# Designing a minibinder against RO2_1

The target, RO2_1, is a de novo designed protein. Its binding site spans helices, strands and loops, mixing nonpolar and charged side chains.

Target sequence: MGSSHHHHHHSSGLVPRGSHMRLVVLIVSNDKKLIEEARKMAEKANLELITVPGSPEEAIRLAQEIAEKAPGPVKVLVLITGSADPDEKTKAKKAAEEARKWNVRVRTVTSPDEAKRWIKEFSEE

The starting binder, a helical design of 67 residues: QSSAEAERLEEEIRRVLERLRELGVDEEWYERLEEQFRRIRKSNNEWEYASFLRALKLYLDIRESSQ

Structure prediction before any mutation:
Amino acid sequence: MGSSHHHHHHSSGLVPRGSHMRLVVLIVSNDKKLIEEARKMAEKANLELITVPGSPEEAIRLAQEIAEKAPGPVKVLVLITGSADPDEKTKAKKAAEEARKWNVRVRTVTSPDEAKRWIKEFSEE
Amino acid sequence: QSSAEAERLEEEIRRVLERLRELGVDEEWYERLEEQFRRIRKSNNEWEYASFLRALKLYLDIRESSQ
Repeated sequence: MGSSHHHHHHSSGLVPRGSHMRLVVLIVSNDKKLIEEARKMAEKANLELITVPGSPEEAIRLAQEIAEKAPGPVKVLVLITGSADPDEKTKAKKAAEEARKWNVRVRTVTSPDEAKRWIKEFSEE
Repeated sequence: QSSAEAERLEEEIRRVLERLRELGVDEEWYERLEEQFRRIRKSNNEWEYASFLRALKLYLDIRESSQ
């Protein structure tokens, strides 16, 4: 039972609850098997997983918007299956560096097992 | 795969995009979302429609909560 203890939030905020972090995973991939495996792991870990069609840069910018505009603490993990396009890689690297100011992490994955490992590690932080 | 389902998803996507514009999202950002939508329509892939809609709804939920 993952229930938190009784806590006092109403006065000075001295009693923290356990980690109350909203965890979001964005996946940019055309690999349907990888997406399904990642989704199953995210369900087990009780976190939100959204596929984002389009380019890695677009997904990273969305991740930054989510992290920047969230009303409370949020972390975003962006999983990208590899791309050989050098222009796209450069744009994604730039966007990832800008997003680091926020709670955004970007990982390139090549297999469903890698995706599941990153999601599990992400859920345990 | 039903054309009625795809049409419904398109309509929902349009509604969310309009709400995002009403909330004052950047015009350049809105144009990029519209371009993404056009590319997704060409794929004729219901999963991509549903995925895009979920991503937009998440973002909309975030924007509406921060008012």

All structures and binding effects here are computed, and only experiments could confirm them. Each trial mutates the current lead, the best binder so far.

## 1. Ile62 to Tyr

What happens when Ile62, on binder helix 3, becomes Tyr? Predicted affinity is lower. Ile62 rests against target Ile66 and Ala70, whereas the variant cannot be placed reliably. A larger ring with a polar tip may fit this nonpolar spot poorly.

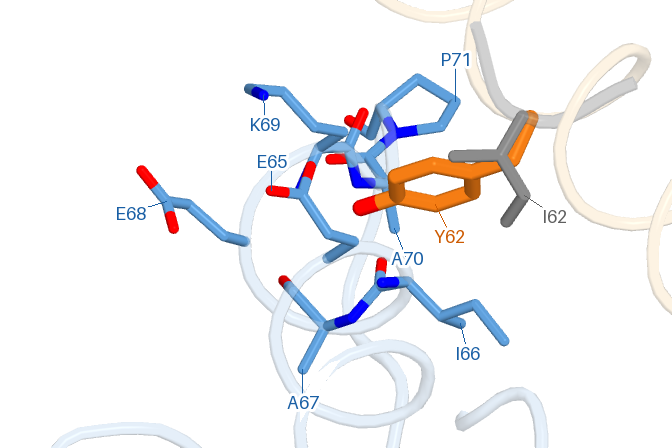
Ile62 to Tyr, overlaid on the earlier pose, with the old side chain gray, the new one orange and target residues, including Ile66 and Ala70, blue. Throughout, dashed lines are the polar contacts of just the one model drawn; some don't hold up in repeat predictions, and the text doesn't count them.

## 2. Tyr59 to Phe

Does mutating Tyr59 to Phe on helix 3 matter? The variant underperforms in silico. Tyr59 touches target Glu65 and hydrogen-bonds to it. Phe lacks the necessary hydroxyl, which may be why its binding mode is uncertain.

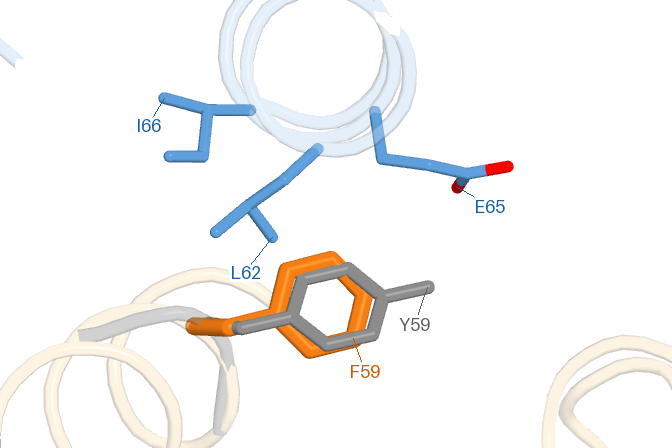
Tyr59 to Phe, overlaid on the earlier pose near target Glu65.

## 3. Phe52 to Glu

How does Phe52 to Glu, also on helix 3, fare? It is inferior by the score. Phe52 lies against Pro53 in a target loop, and the variant has no dependable placement. Aromatic rings pair well with proline, so a carboxylate is probably a poor substitute.

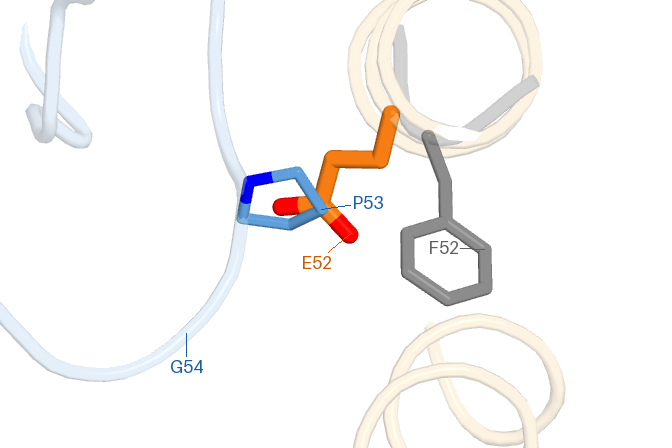
Phe52 to Glu, overlaid on the earlier pose near target Pro53 and Gly54.

## 4. Arg54 to Glu and Leu58 to Glu

What if helix 3 takes both Arg54 to Glu and Leu58 to Glu? Predicted affinity is lower. Arg54 sits near the like-charged target Arg39, while Leu58 touches target Ile50. No convincing complex emerges. Charge beside Ile50 may cost more than relieving repulsion gains, though the effects are not separated.

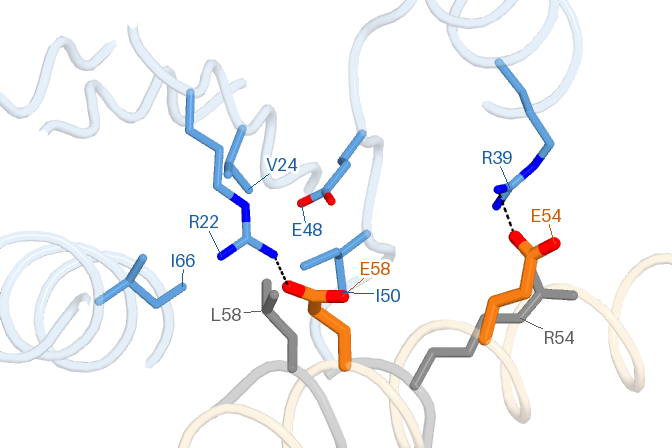
Arg54 to Glu and Leu58 to Glu, with target Arg39 and Ile50.

## 5. Leu58 to Phe

And Leu58 to Phe alone? Predicted affinity is far higher, and this becomes the current lead. Leu reaches only target Ile50, but Phe also meets Arg22, Val24, Glu48 and Ile66. The broad ring appears to fill space between the target's strands and helix. Elsewhere, binder Arg32 gains packing against target Arg61, and binder Ser51 loses packing against target Thr51.

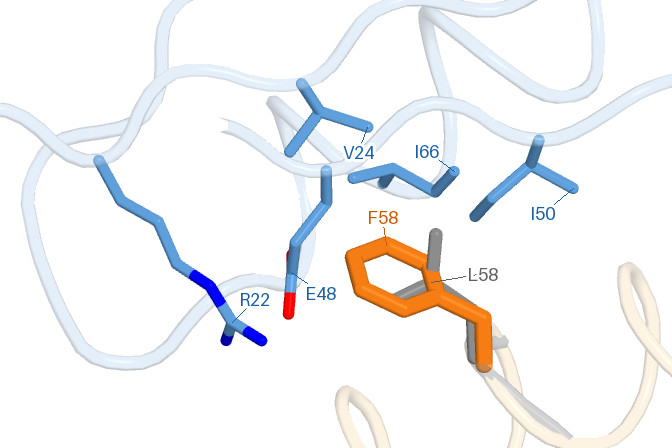
Leu58 to Phe among target Arg22, Val24, Glu48, Ile50 and Ile66.

## 6. Phe52 to Pro

What does Phe52 to Pro do? It underperforms badly in silico. The ring that covers target Pro53 is gone, and the binder's position becomes uncertain. Proline may also distort helix 3, since it cannot donate a backbone hydrogen bond.

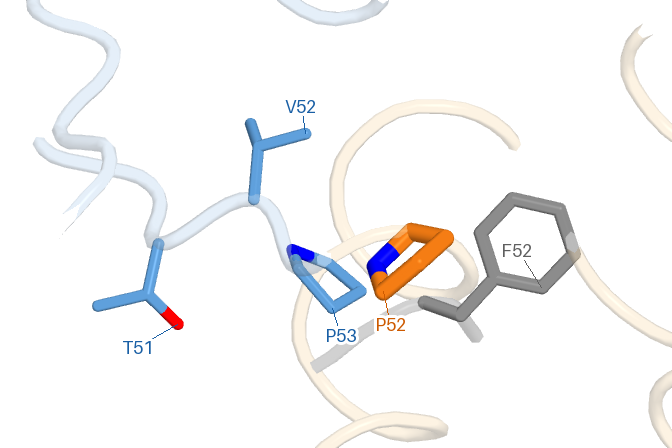
Phe52 to Pro, overlaid on the earlier pose near target Pro53.

## 7. Ser66 to Ala

Does Ser66 to Ala, at the end of helix 3, change anything? It is superior by the score and is carried forward. Ser only grazes target Lys69 and Pro71, whereas Ala settles against Pro71. A methyl group plausibly suits that nonpolar ring and may steady the helix.

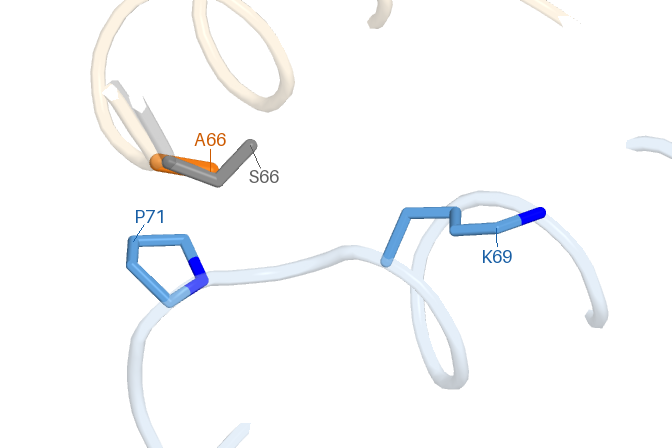
Ser66 to Ala beside target Lys69 and Pro71.

## 8. Arg63 to Trp

How does helix 3 respond to Arg63 to Trp? Predicted affinity is far lower. Arg63 lies against target Lys69 despite their shared charge, yet replacing it leaves no trustworthy pose. Trp may be too bulky, or Arg may be useful for attracting nearby target Glu65.

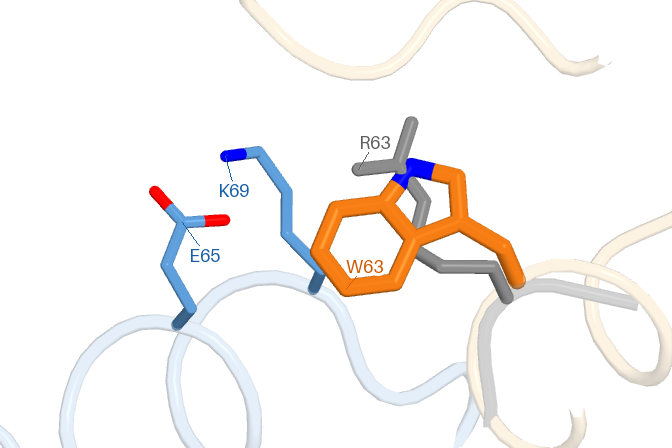
Arg63 to Trp, overlaid on the earlier pose near target Glu65 and Lys69.

## 9. Arg32 to Tyr

On helix 2, what follows from Arg32 to Tyr? The variant is far inferior by the score. Arg32 touches the like-charged target Arg61, and Tyr gives no reliable complex. Target Glu57 and Glu58 are also nearby, so a positive charge may help on balance.

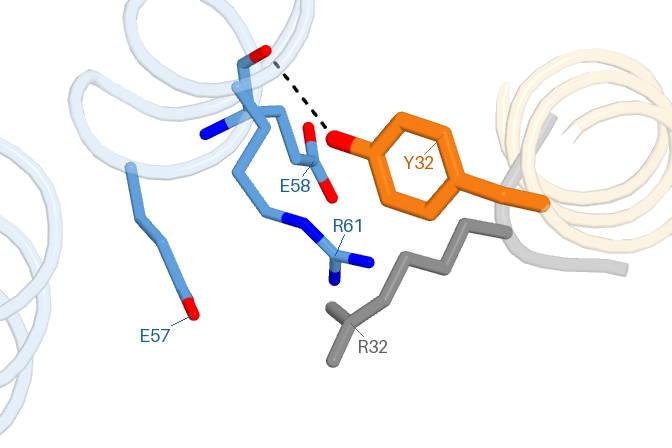
Arg32 to Tyr with target Glu57, Glu58 and Arg61.

## 10. Arg32 to Gln and Phe58 to Asn

What about pairing Arg32 to Gln with Phe58 to Asn? The pair greatly underperforms in silico, and its docking is uncertain. Gln removes the charge near target Arg61, while small, polar Asn probably cannot replace a ring against target Val24, Ile50 and Ile66. Either mutation could contribute.

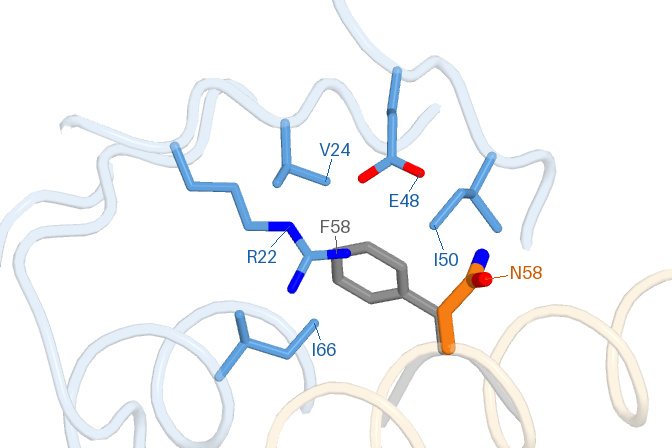
Phe58 to Asn, overlaid on the earlier pose near target Val24, Ile50 and Ile66.

## 11. Ser51 to Gln and Ser65 to Phe

How do Ser51 to Gln and Ser65 to Phe fare together on helix 3? Predicted affinity is much lower. Ser51 hydrogen-bonds to target Thr51 and touches Pro53, while Ser65 meets target Pro71. Either larger side chain might crowd the interface, but without a credible pose the cause stays open.

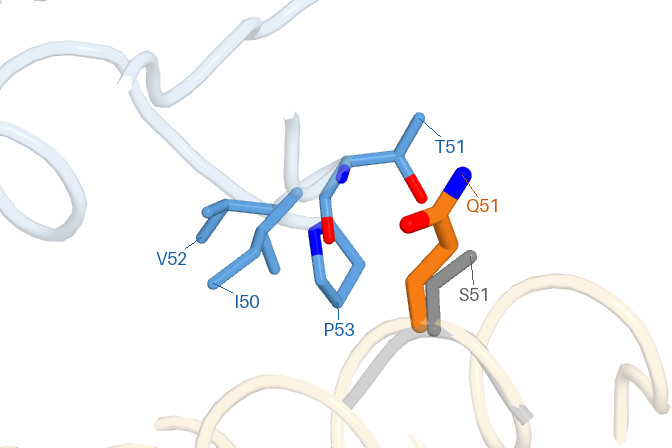
Ser51 to Gln, overlaid on the earlier pose near target Thr51 and Pro53.

## 12. Trp29 to Met and Phe52 to Leu

What comes of Trp29 to Met, on helix 2, with Phe52 to Leu? The result is inferior by the score. Trp29 spans target Arg61, Leu62 and Glu65, and Met loses Arg61. Leu still touches target Pro53, while binder Arg54 now sits near target Arg39. The smaller side chains probably cover less surface, though neither can be singled out.

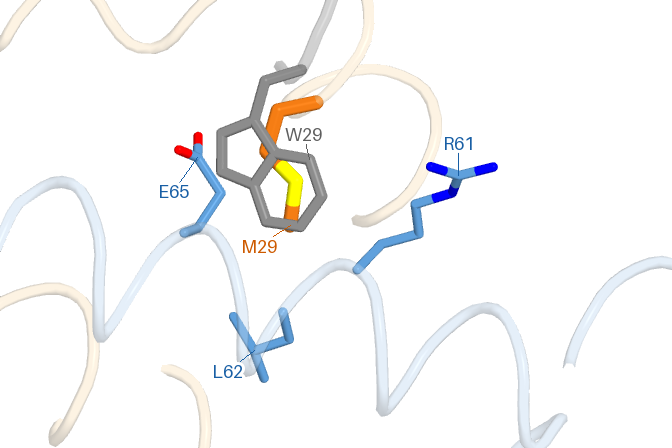
Trp29 to Met beside target Arg61, Leu62 and Glu65.

## 13. Trp29 to Val

And Trp29 to Val by itself? Predicted affinity is far lower. Val keeps only target Glu65, losing Arg61 and Leu62, and binder Arg54 again approaches target Arg39. Together with the previous trial, this suggests that position 29 needs reach across the target helix.

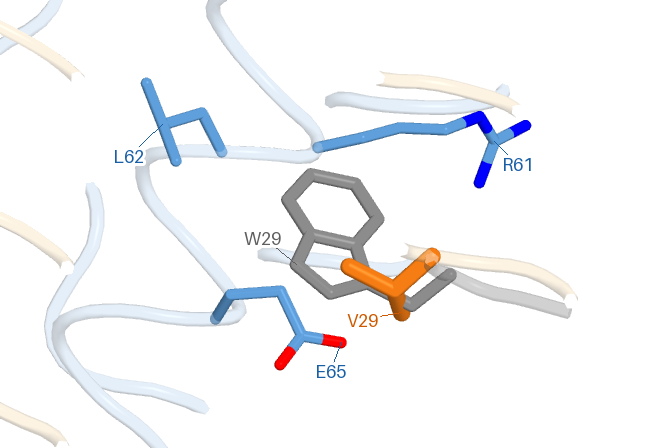
Trp29 to Val beside target Arg61, Leu62 and Glu65.

## 14. Arg39 to Leu

What is the effect of Arg39 to Leu on binder helix 2? It underperforms by a wide margin in silico. The binder's Arg39 forms a salt bridge with target Glu58. Leu cannot do so, which may explain why the variant finds no clear placement.

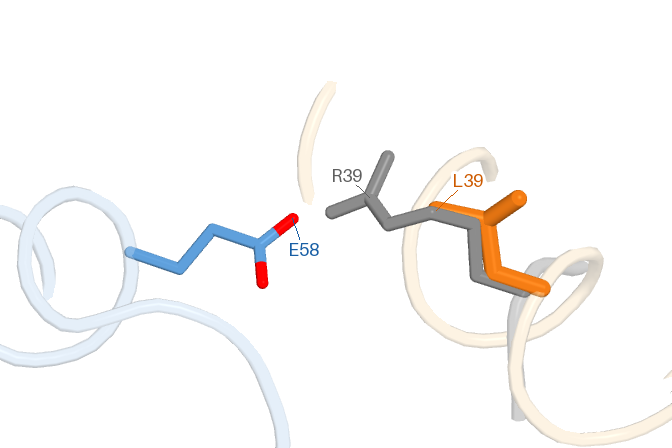
Arg39 to Leu, overlaid on the earlier pose near target Glu58.

## 15. Arg39 to Gln and Asp61 to Pro

Where do Arg39 to Gln and Asp61 to Pro leave the binder? It is far inferior by the score, with an unresolved pose. Gln gives up the salt bridge to target Glu58. Asp61 only brushes target Arg22, but proline could bend helix 3, so both mutations are suspect.

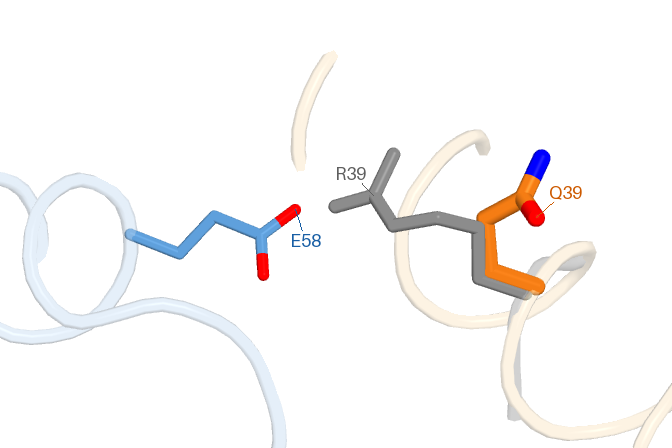
Arg39 to Gln, overlaid on the earlier pose near target Glu58.

## 16. Glu48 to Gln and Ser65 to Pro

What if binder helix 3 carries Glu48 to Gln and Ser65 to Pro? Predicted affinity is much lower. The original residues touch target Pro53 and Pro71, respectively, and the variant cannot be positioned confidently. These contacts do not explain the drop, although proline may disturb the helix.

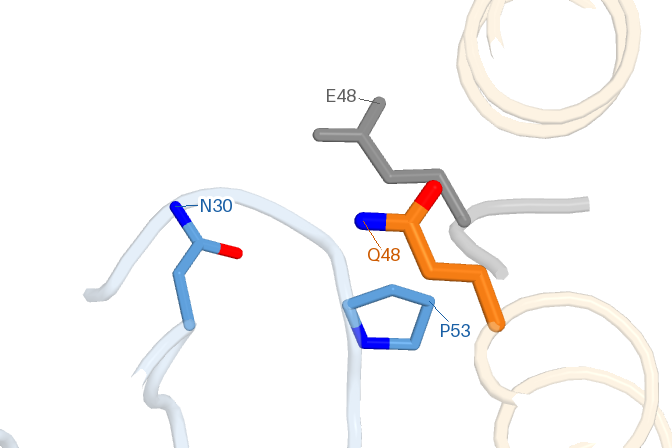
Glu48 to Gln with target Asn30 and Pro53.

## 17. Gln36 to Met and Ser65 to Glu

How does Gln36 to Met, on helix 2, combine with Ser65 to Glu? The pair outperforms the current lead in silico, and both are kept. Met gives up Gln's hydrogen bond to the target Pro53 backbone but stays against target Glu58. The new Glu65 retains contact with target Pro71 and adds a salt bridge to target Arg22.

Binder Arg32 also forms a salt bridge with target Glu58 and is no longer close to target Arg61. Better charge pairing may explain the gain, but neither mutation is tested alone.

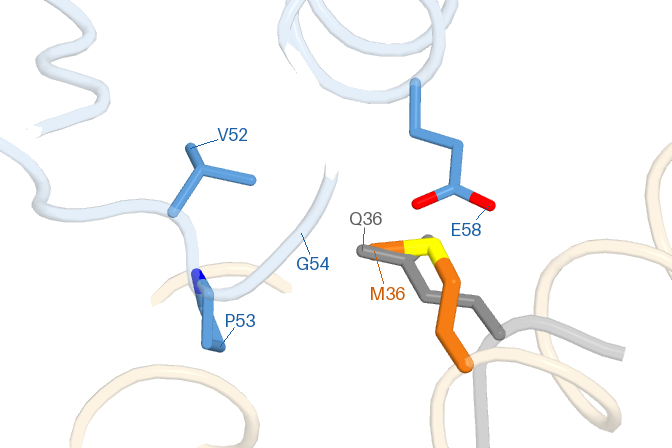
Gln36 to Met beside target Pro53 and Glu58.

## What this target wants

The best design comes from trial 17 and carries Gln36 to Met, Leu58 to Phe, Ser65 to Glu and Ser66 to Ala. Its predicted affinity is far higher than the starting binder's, and its interface is modelled with confidence.

Final sequence: QSSAEAERLEEEIRRVLERLRELGVDEEWYERLEEMFRRIRKSNNEWEYASFLRALKFYLDIREEAQ

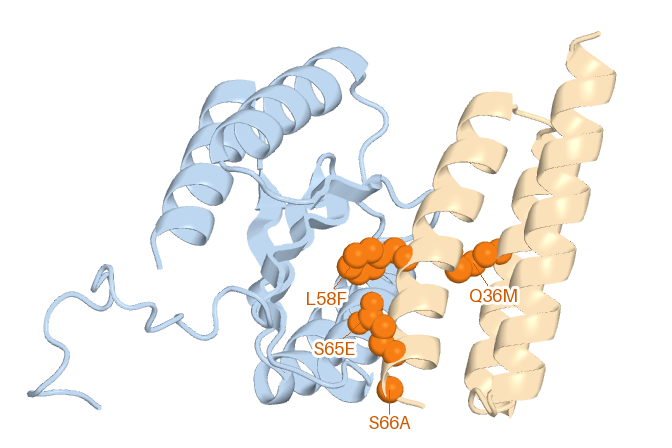
The final complex, with the target pale blue, the binder pale orange and side chains that differ from the start as orange spheres.

The predictions favor broad nonpolar contacts: binder Phe58 against target Val24, Ile50 and Ile66, binder Phe52 on target Pro53, and binder Trp29 across the target helix at Leu62. They also prefer Ile to Tyr at binder position 62, and Ala to Ser at 66.

Around these, they favor matched polar groups, with binder Arg32 and Arg39 facing target Glu58, and binder Tyr59 and Arg63 facing target Glu65. Binder Met36 and Glu65 are supported only as a pair.

The predictions argue against shrinking the aromatic side chains, putting polar residues at 52 or 58, and introducing proline into helix 3, though some of that evidence comes from paired mutations. They also discourage swapping an arginine for an aromatic ring merely because a like charge is near, since an acidic partner may be within reach too.